# Mutating a minibinder against a bacterial GNAT N-acetyltransferase

The starting design is an 82-residue minibinder modelled against a bacterial N-acetyltransferase of the GNAT superfamily.

Target sequence: MSTTTLSFDAVTPADFHIIAELGHQIWHAHYSKIISQQQIDYMLTGRYTPENLQAYVDAPDRWLKLLRVGDKAVGYFSYALTRTPAEMKLEQLYLLPALHGQGLGGQMLAEVERAARTQGCRVLMLTVNKSNHSSIAVYRHRGFSVREEAVFDIGNGFVMDDYVMVKSLG

Starting binder: RRRFRFRIIRRDADGNEYESDYEFDDPQEAYDFFYENFSPYLSDERLDALDMFFRMAIYAAEKGGSDDELDEAEDALDRLLK

The predicted pose of the binder on its target:
């Protein structure tokens, strides 16, 4: 079995097309049975514009990274400082479906923890749908606990019900 | 005319509740307010669903009124939030 090298590479403008391409593949695989192709394309077109991605590169308090296995980009993730001192939020964590089940999501999460510590953060925060029991179990196993619940009722029966989970980084 | 309302309830670990309630007539104002004030507290998946919804609502408003596009956006939002 060949040994494969993992790397976590800060995104540069030369990588923007890679993010857009990964987003397209990952989002279509996930959302194609939930909403239409046109709706997925609309969401993607607005999300990964050069302007939006440049804002990540230029921001002193936000980070966007690629996960590479060898030379191949297979995922990306982002994290940002919050308004709370010494707190980092995991924002995005995406992986090509073919690579699921190999511990790569955990590797990206571990890199976010390392980066947060390097930034002097004492807390890593994320939000998760209360009904996503499998992800919550993973986060609890990794040392996260619920700090608060947040309910966003946006009318017409549309309710978002999330946990805010945190991990002490020491 | 459609109202865009946000009711936010937060519960800390001690069980204390904090509630706020906001209402808008204009989808652009609703989107701007929501994004500025609450986007840090939502997962990316939720932000993407709301972004799609509000951008379609703004588009529908620019075409001069209610139409099937807002209904389609609401249906998509419902599916994404489940």
């Amino acid at each position: 079995m060949s040994t494969t090298t993992l790397s976590f590479d800060a995104v540069t403008p030369a990588d923007f097309h890679i993010i857009a391409e990964l987003g397209h593949q990952i989002w279509h695989a996930h959302y194609s049975k939930i909403i239409s192709q046109q709706q997925i394309d609309y969401m993607l077109t607005g999300r990964y514009t050069p302007e939006n991605l440049q804002a990540y590169v230029d921001a002193p308090d936000r980070w966007l990274k690629l996960l590479r296995v060898g030379d191949k980009a297979v995922g990306y993730f982002s994290y940002a400082l919050t308004r709370t001192p010494a707190e980092m939020k995991l924002e995005q964590l995406y992986l090509l479906p073919a690579l699921h089940g190999q511990g790569l999501g955990g590797q990206m999460l571990a890199e976010v923890e390392r980066a947060a510590r390097t930034q002097g953060c004492r807390v890593l925060m994320l939000t998760v749908n209360k009904s996503n029991h499998s992800s919550i179990a993973v986060y609890r196993h990794r040392g996260f606990s619920v700090r608060e619940e947040a309910v966003f009722d946006i009318g017409n029966g549309f309710v978002m019900d999330d946990y805010v989970m945190v991990k002490s980084l020491g | 005319r459609r109202r865009f309302r946000f009711r936010i309830i937060r519960r800390d670990a001690d069980g204390n509740e904090y509630e706020s309630d906001y209402e808008f007539d204009d989808p652009q104002e609703a989107y701007d307010f929501f994004y500025e004030n609450f986007s840090p507290y939502l997962s990316d998946e939720r932000l993407d669903a709301l972004d799609m919804f509000f951008r379609m609502a703004i588009y529908a408003a620019e075409k001069g009124g209610s139409d099937d596009e807002l209904d389609e956006a609401e249906d998509a939002l419902d599916r994404l939030l489940k």

The binder's first strand pairs with the target strand running through E149, V151 and D153, while binder I8, F34 and F38 gather around target F152. Its second helix lies against target W27, Y42, M43, R47 and M160, and its third reaches target Y31, I35 and F158.

All structures and outcomes here come from computation, not from laboratory measurement. Each candidate carries mutations in the binder and is compared with the template, the best design up to that point.

## R7A/E74F

With R7A/E74F, the modelled interface deteriorates. In the template, binder R7 pairs through its backbone with target D153, and binder E74 rests on target F158. The candidate cannot be placed reliably, so its contacts offer no explanation. The template is kept.

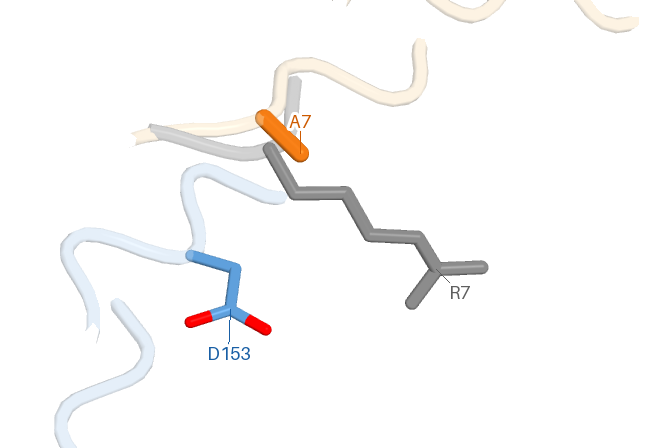
R7A beside target D153, with the old side chain gray, the new one orange and target residues blue. Each close-up shows one of several predicted models, with close polar atoms joined by dashes; the description keeps to bonds found in a majority of the models.

## F6Y/L80E

F6Y/L80E is computed to be highly unfavorable and is discarded. Binder F6 originally touches target I154, and binder L80 sits among target Y31, I35 and M43. Burying a carboxylate in that nonpolar patch is a plausible cost, but no dependable binding mode emerges to confirm it.

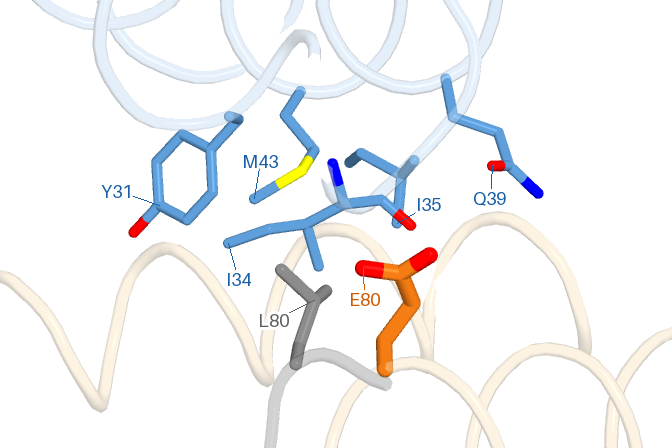
L80E, overlaid on the earlier design's pose, with target Y31, I34, I35, Q39 and M43.

## D48L

D48L is expected to enhance affinity greatly. The aspartate, in the second helix, lies against target W27 and forms a salt bridge with target R47. Leucine gives up the bridge but touches both residues and adds target M43 and L44. The site appears to be mainly hydrophobic, rewarding nonpolar burial more than charge pairing. Nearby, binder D44 gains a hydrogen bond to target Y94. This candidate becomes the template.

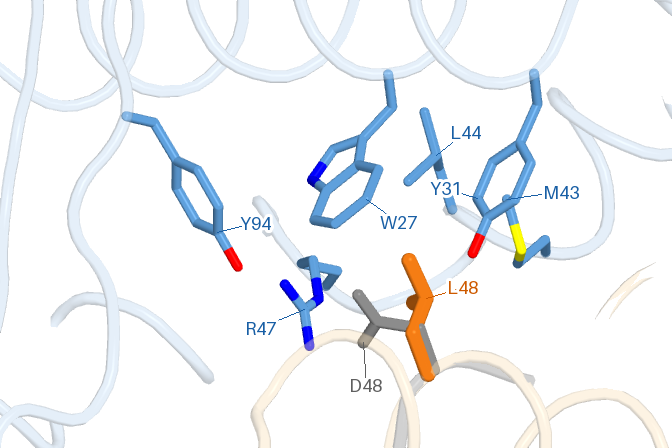
D48L among target W27, Y31, M43, L44, R47 and Y94.

## I8V/F34L/L77H

The modelled interface deteriorates under I8V/F34L/L77H, so the template stands. Binder positions 8 and 34 still meet target F152, and position 77 still meets target F158. Smaller side chains at the first two and a more polar one at the third may cover these rings less well, though their effects cannot be separated.

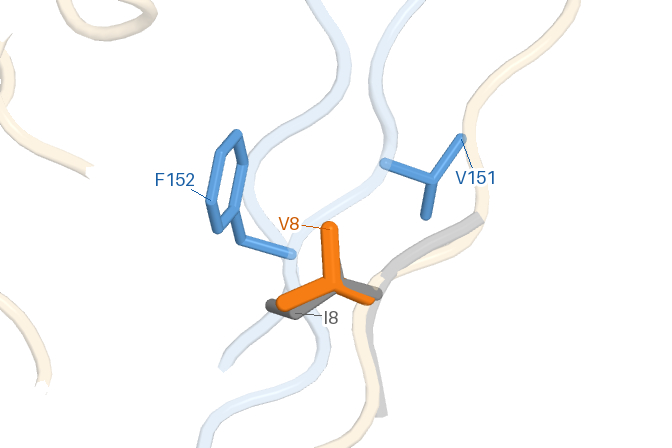
I8V next to target V151 and F152.

## M52F

M52F leaves predicted affinity essentially unchanged and is not adopted. In the second helix, phenylalanine contacts target Q39, Y42 and M43 just as methionine does, suggesting that the ring fits but adds little.

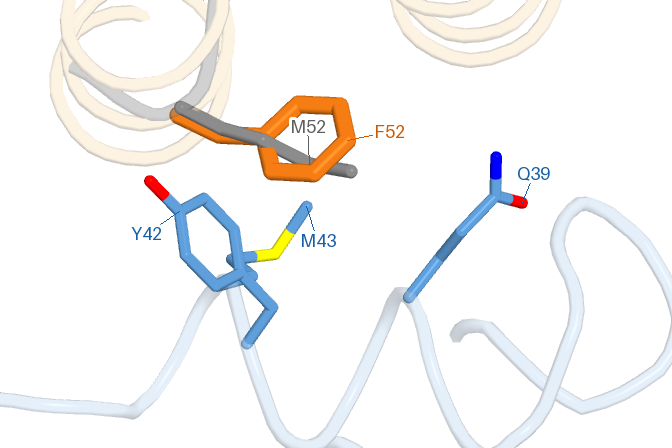
M52F with target Q39, Y42 and M43.

## F6Y/I8F/R46H

The modelled interface improves with F6Y/I8F/R46H. On the binder's strand, Y6 adds target F152 to the existing I154 contact, and F8 extends from target F152 to A150 and V151. In the second helix, H46 replaces arginine's salt bridge to target D162 with hydrogen bonds to N129 and D162, while staying against M160. Some backbone hydrogen bonds to target K89 and T127 are lost.

Broader aromatic packing and a compact polar ring may both help, and all three mutations enter the template together. The presence of Y6 here also points to L80E as the likelier liability in F6Y/L80E.

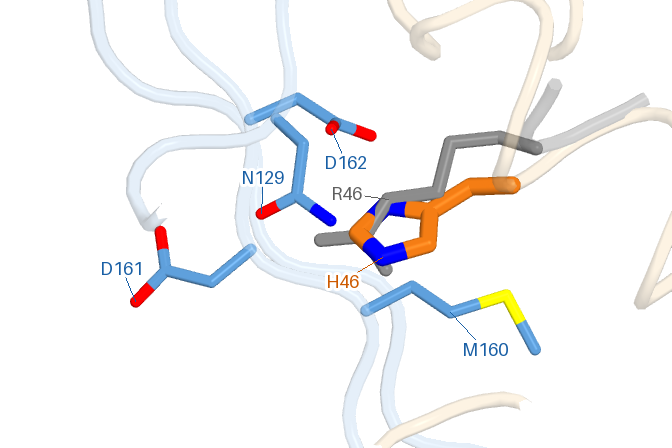
R46H with target N129, M160, D161 and D162.

## D12N/E45D

D12N/E45D is computed to be neutral, and the template remains. Either residue at binder position 12 only grazes target R147 and E148. At the start of the second helix, the shorter D45 loses a hydrogen bond to target H30, keeps one to N129 and settles against W27, apparently an even trade.

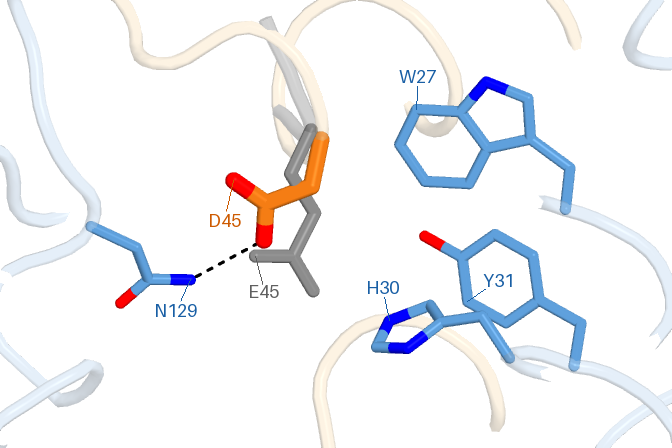
E45D near target W27, H30, Y31 and N129.

## M52Y/F53L

Little change in affinity is expected from M52Y/F53L. Binder Y52 preserves the methionine's contacts and adds a hydrogen bond to target Q39, while L53 largely withdraws from target I154. The gain and loss may cancel, or both may be minor. Neither mutation is retained.

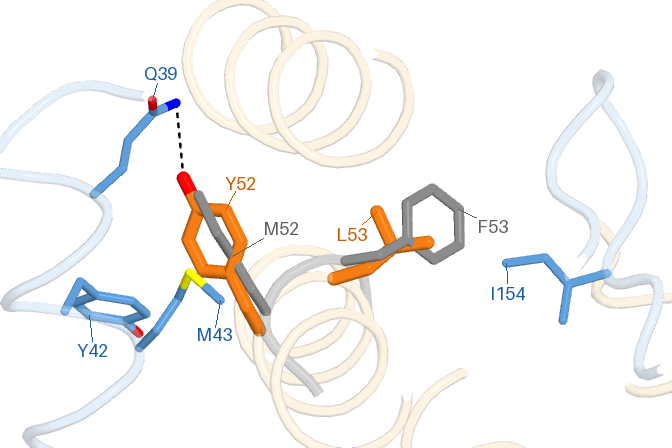
M52Y/F53L with target Q39, Y42, M43 and I154.

## F8I/L48D/E62Y

F8I/L48D/E62Y is computed to be unfavorable and is set aside. Binder I8 loses the reach to target A150 and V151. Binder D48 recovers its salt bridge to target R47 but releases M43 and L44, and binder D44 loses its own bridge to that arginine. Position 62 has no persistent target contact either way. The result agrees with the preference for leucine at 48, although the other mutations may contribute.

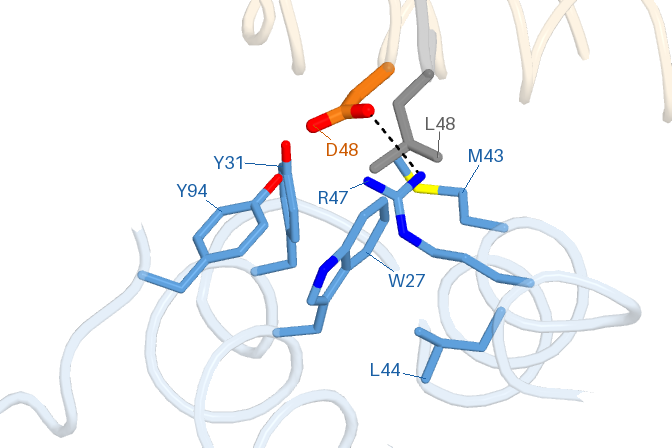
L48D among target W27, Y31, M43, L44, R47 and Y94.

## M56R/A76I

M56R/A76I is expected to enhance affinity. In the second helix, R56 keeps methionine's packing against target Y42 and adds a hydrogen bond to it, a dual role suited to arginine's long chain and polar tip. In the third, I76 rests on target Q39, which alanine scarcely reaches. Binder E45 and R55 also gain hydrogen bonds, to target Y31 and the T45 backbone respectively. The pair joins the template, with the credit undivided.

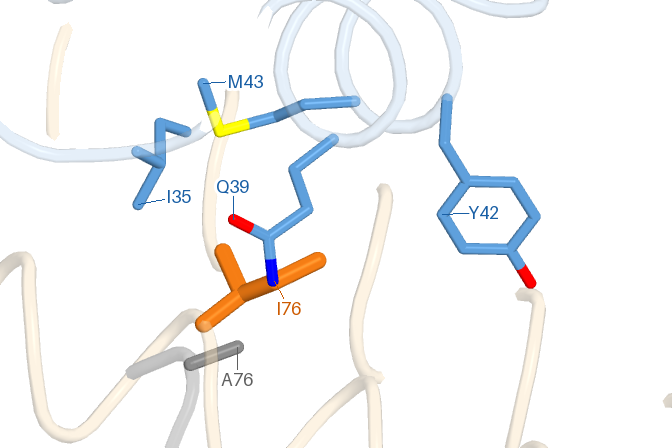
A76I beside target I35, Q39, Y42 and M43.

## P40A/L50M/D78N

The modelled interface holds steady with P40A/L50M/D78N, and so the template does not change. Binder A40 keeps the backbone hydrogen bond to target K89, and M50 occupies leucine's place against target F152, I154 and M160, consistent with a conservative hydrophobic exchange. Binder N78 makes fuller contact with target F158, without net benefit.

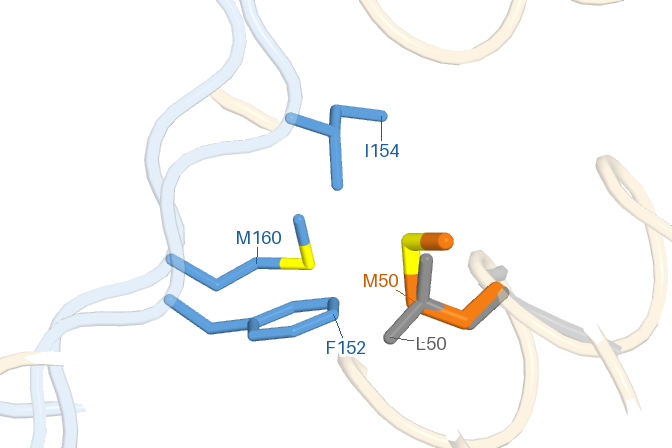
L50M against target F152, I154 and M160.

## R10K/S43N/R56W

R10K/S43N/R56W is expected to reduce affinity and is dropped. Binder K10 still touches target E148 but lacks arginine's salt bridge. In the loop before the second helix, N43 trades serine's backbone hydrogen bond to target D162 for one to T127, and neighboring E45 loses its bonds to target H30 and N129. Binder W56 still packs against and hydrogen-bonds to target Y42, so the visible losses lie mainly elsewhere.

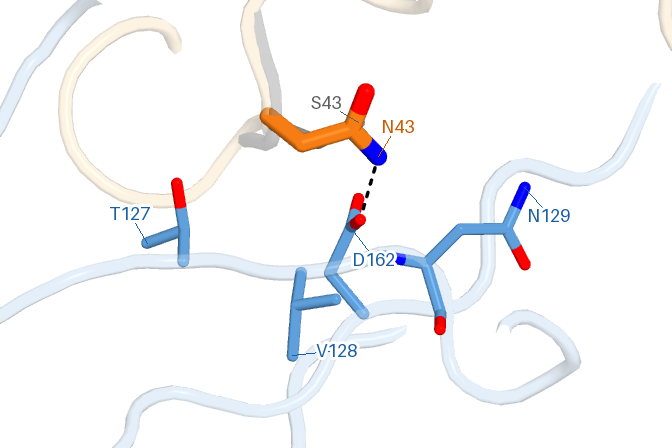
S43N with target T127, V128, N129 and D162.

## L42F/R56V/L77V

For L42F/R56V/L77V, the modelled interface deteriorates. The binder's loop residue F42 spreads beyond target F152 to A150, V151, M160 and D162. However, V56 cannot hydrogen-bond to target Y42, and V77 offers target F158 a smaller side chain. These losses, or crowding in the loop, may outweigh the added contacts. The template is unaltered.

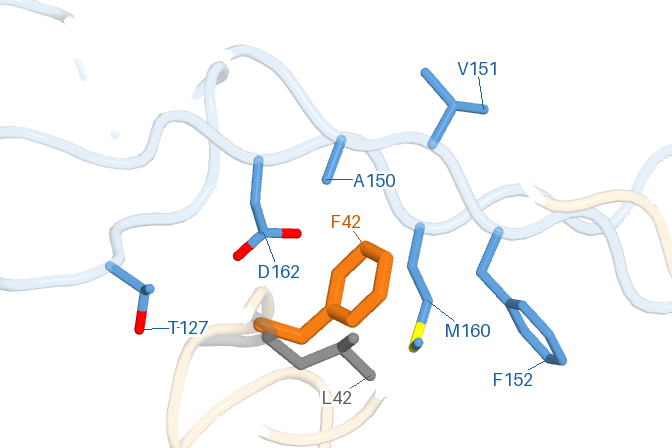
L42F amid target T127, A150, V151, F152, M160 and D162.

## P40Q/S43K/L77F

P40Q/S43K/L77F is expected to reduce affinity sharply and is not carried forward. Binder Q40 retains the backbone bond to target K89, and F77 reaches past target F158 to I154 and M160. Binder K43 bonds through backbone to target T127 and D162 but loses serine's other bond to D162. Meanwhile, binder E45 and H46 both lose hydrogen bonds to target N129. As with N43, a larger residue may disturb this polar network, though neither substitution is tested alone.

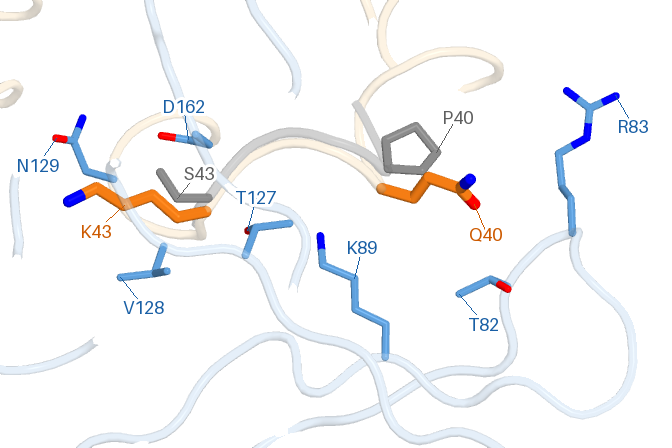
S43K/P40Q with target T82, R83, K89, T127, V128, N129 and D162.

## E45D

On its own, E45D is computed to make no appreciable difference, and glutamate stays. Aspartate gives up hydrogen bonds to target H30 and Y31 but holds on to W27 and N129. This suggests that the longer side chain's extra bonds contribute little.

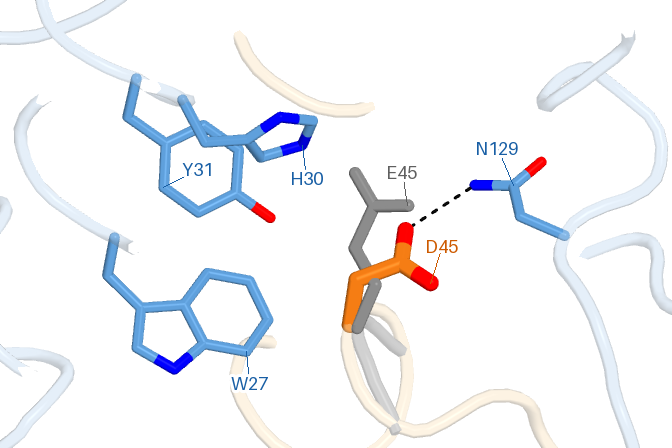
E45D alongside target W27, H30, Y31 and N129.

## R5L/Y6W/P40A

Predicted affinity stays level with R5L/Y6W/P40A, leaving the template in place. Binder position 5 only brushes target D153 through G155 before and after. Binder W6 covers target F152 and I154 as tyrosine does, and A40 again preserves the bond to target K89. The larger ring finds no new partner.

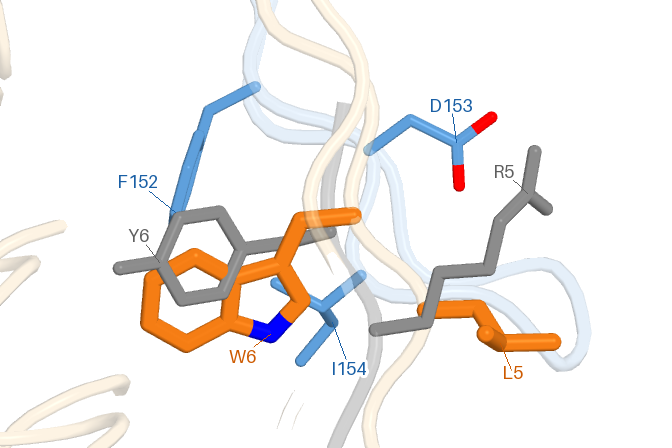
Y6W/R5L beside target F152, D153 and I154.

## The resulting design

The best design carries F6Y/I8F/R46H/D48L/M56R/A76I. Its interface is predicted with confidence and is computed to be far more favorable than the starting one.

Final binder: RRRFRYRFIRRDADGNEYESDYEFDDPQEAYDFFYENFSPYLSDEHLLALDMFFRRAIYAAEKGGSDDELDEAEDILDRLLK

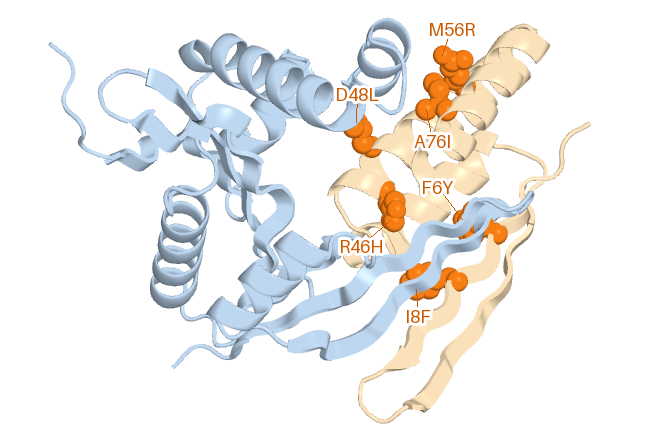
The final complex, with the target pale blue, the binder pale orange and side chains that differ from the start as orange spheres.

## What this target wants from a binder

The predictions most clearly favor a hydrophobic residue at binder position 48, where leucine meets target W27, M43 and L44. Aspartate is disfavored there despite its salt bridge.

Evidence elsewhere comes mostly from combined mutations. Along the target strand, the favored design maintains backbone pairing, places aromatics at binder positions 6 and 8 against target F152, and sets binder R10 opposite target E148. Around target N129 and D162, it uses a small serine at 43 and histidine at 46. Arginine at 56 and isoleucine at 76 are favored together against target Y42 and Q39. Leucines at 77 and 80 cover target F158 and the Y31/M43 patch respectively.

The predictions argue for avoiding a charge at binder position 80, larger residues at 43 and smaller ones around target F152, and no candidate replacing L77 matches its template. Conservative changes at 45 and 50, and aromatics at 52, appear tolerated but bring no computed gain.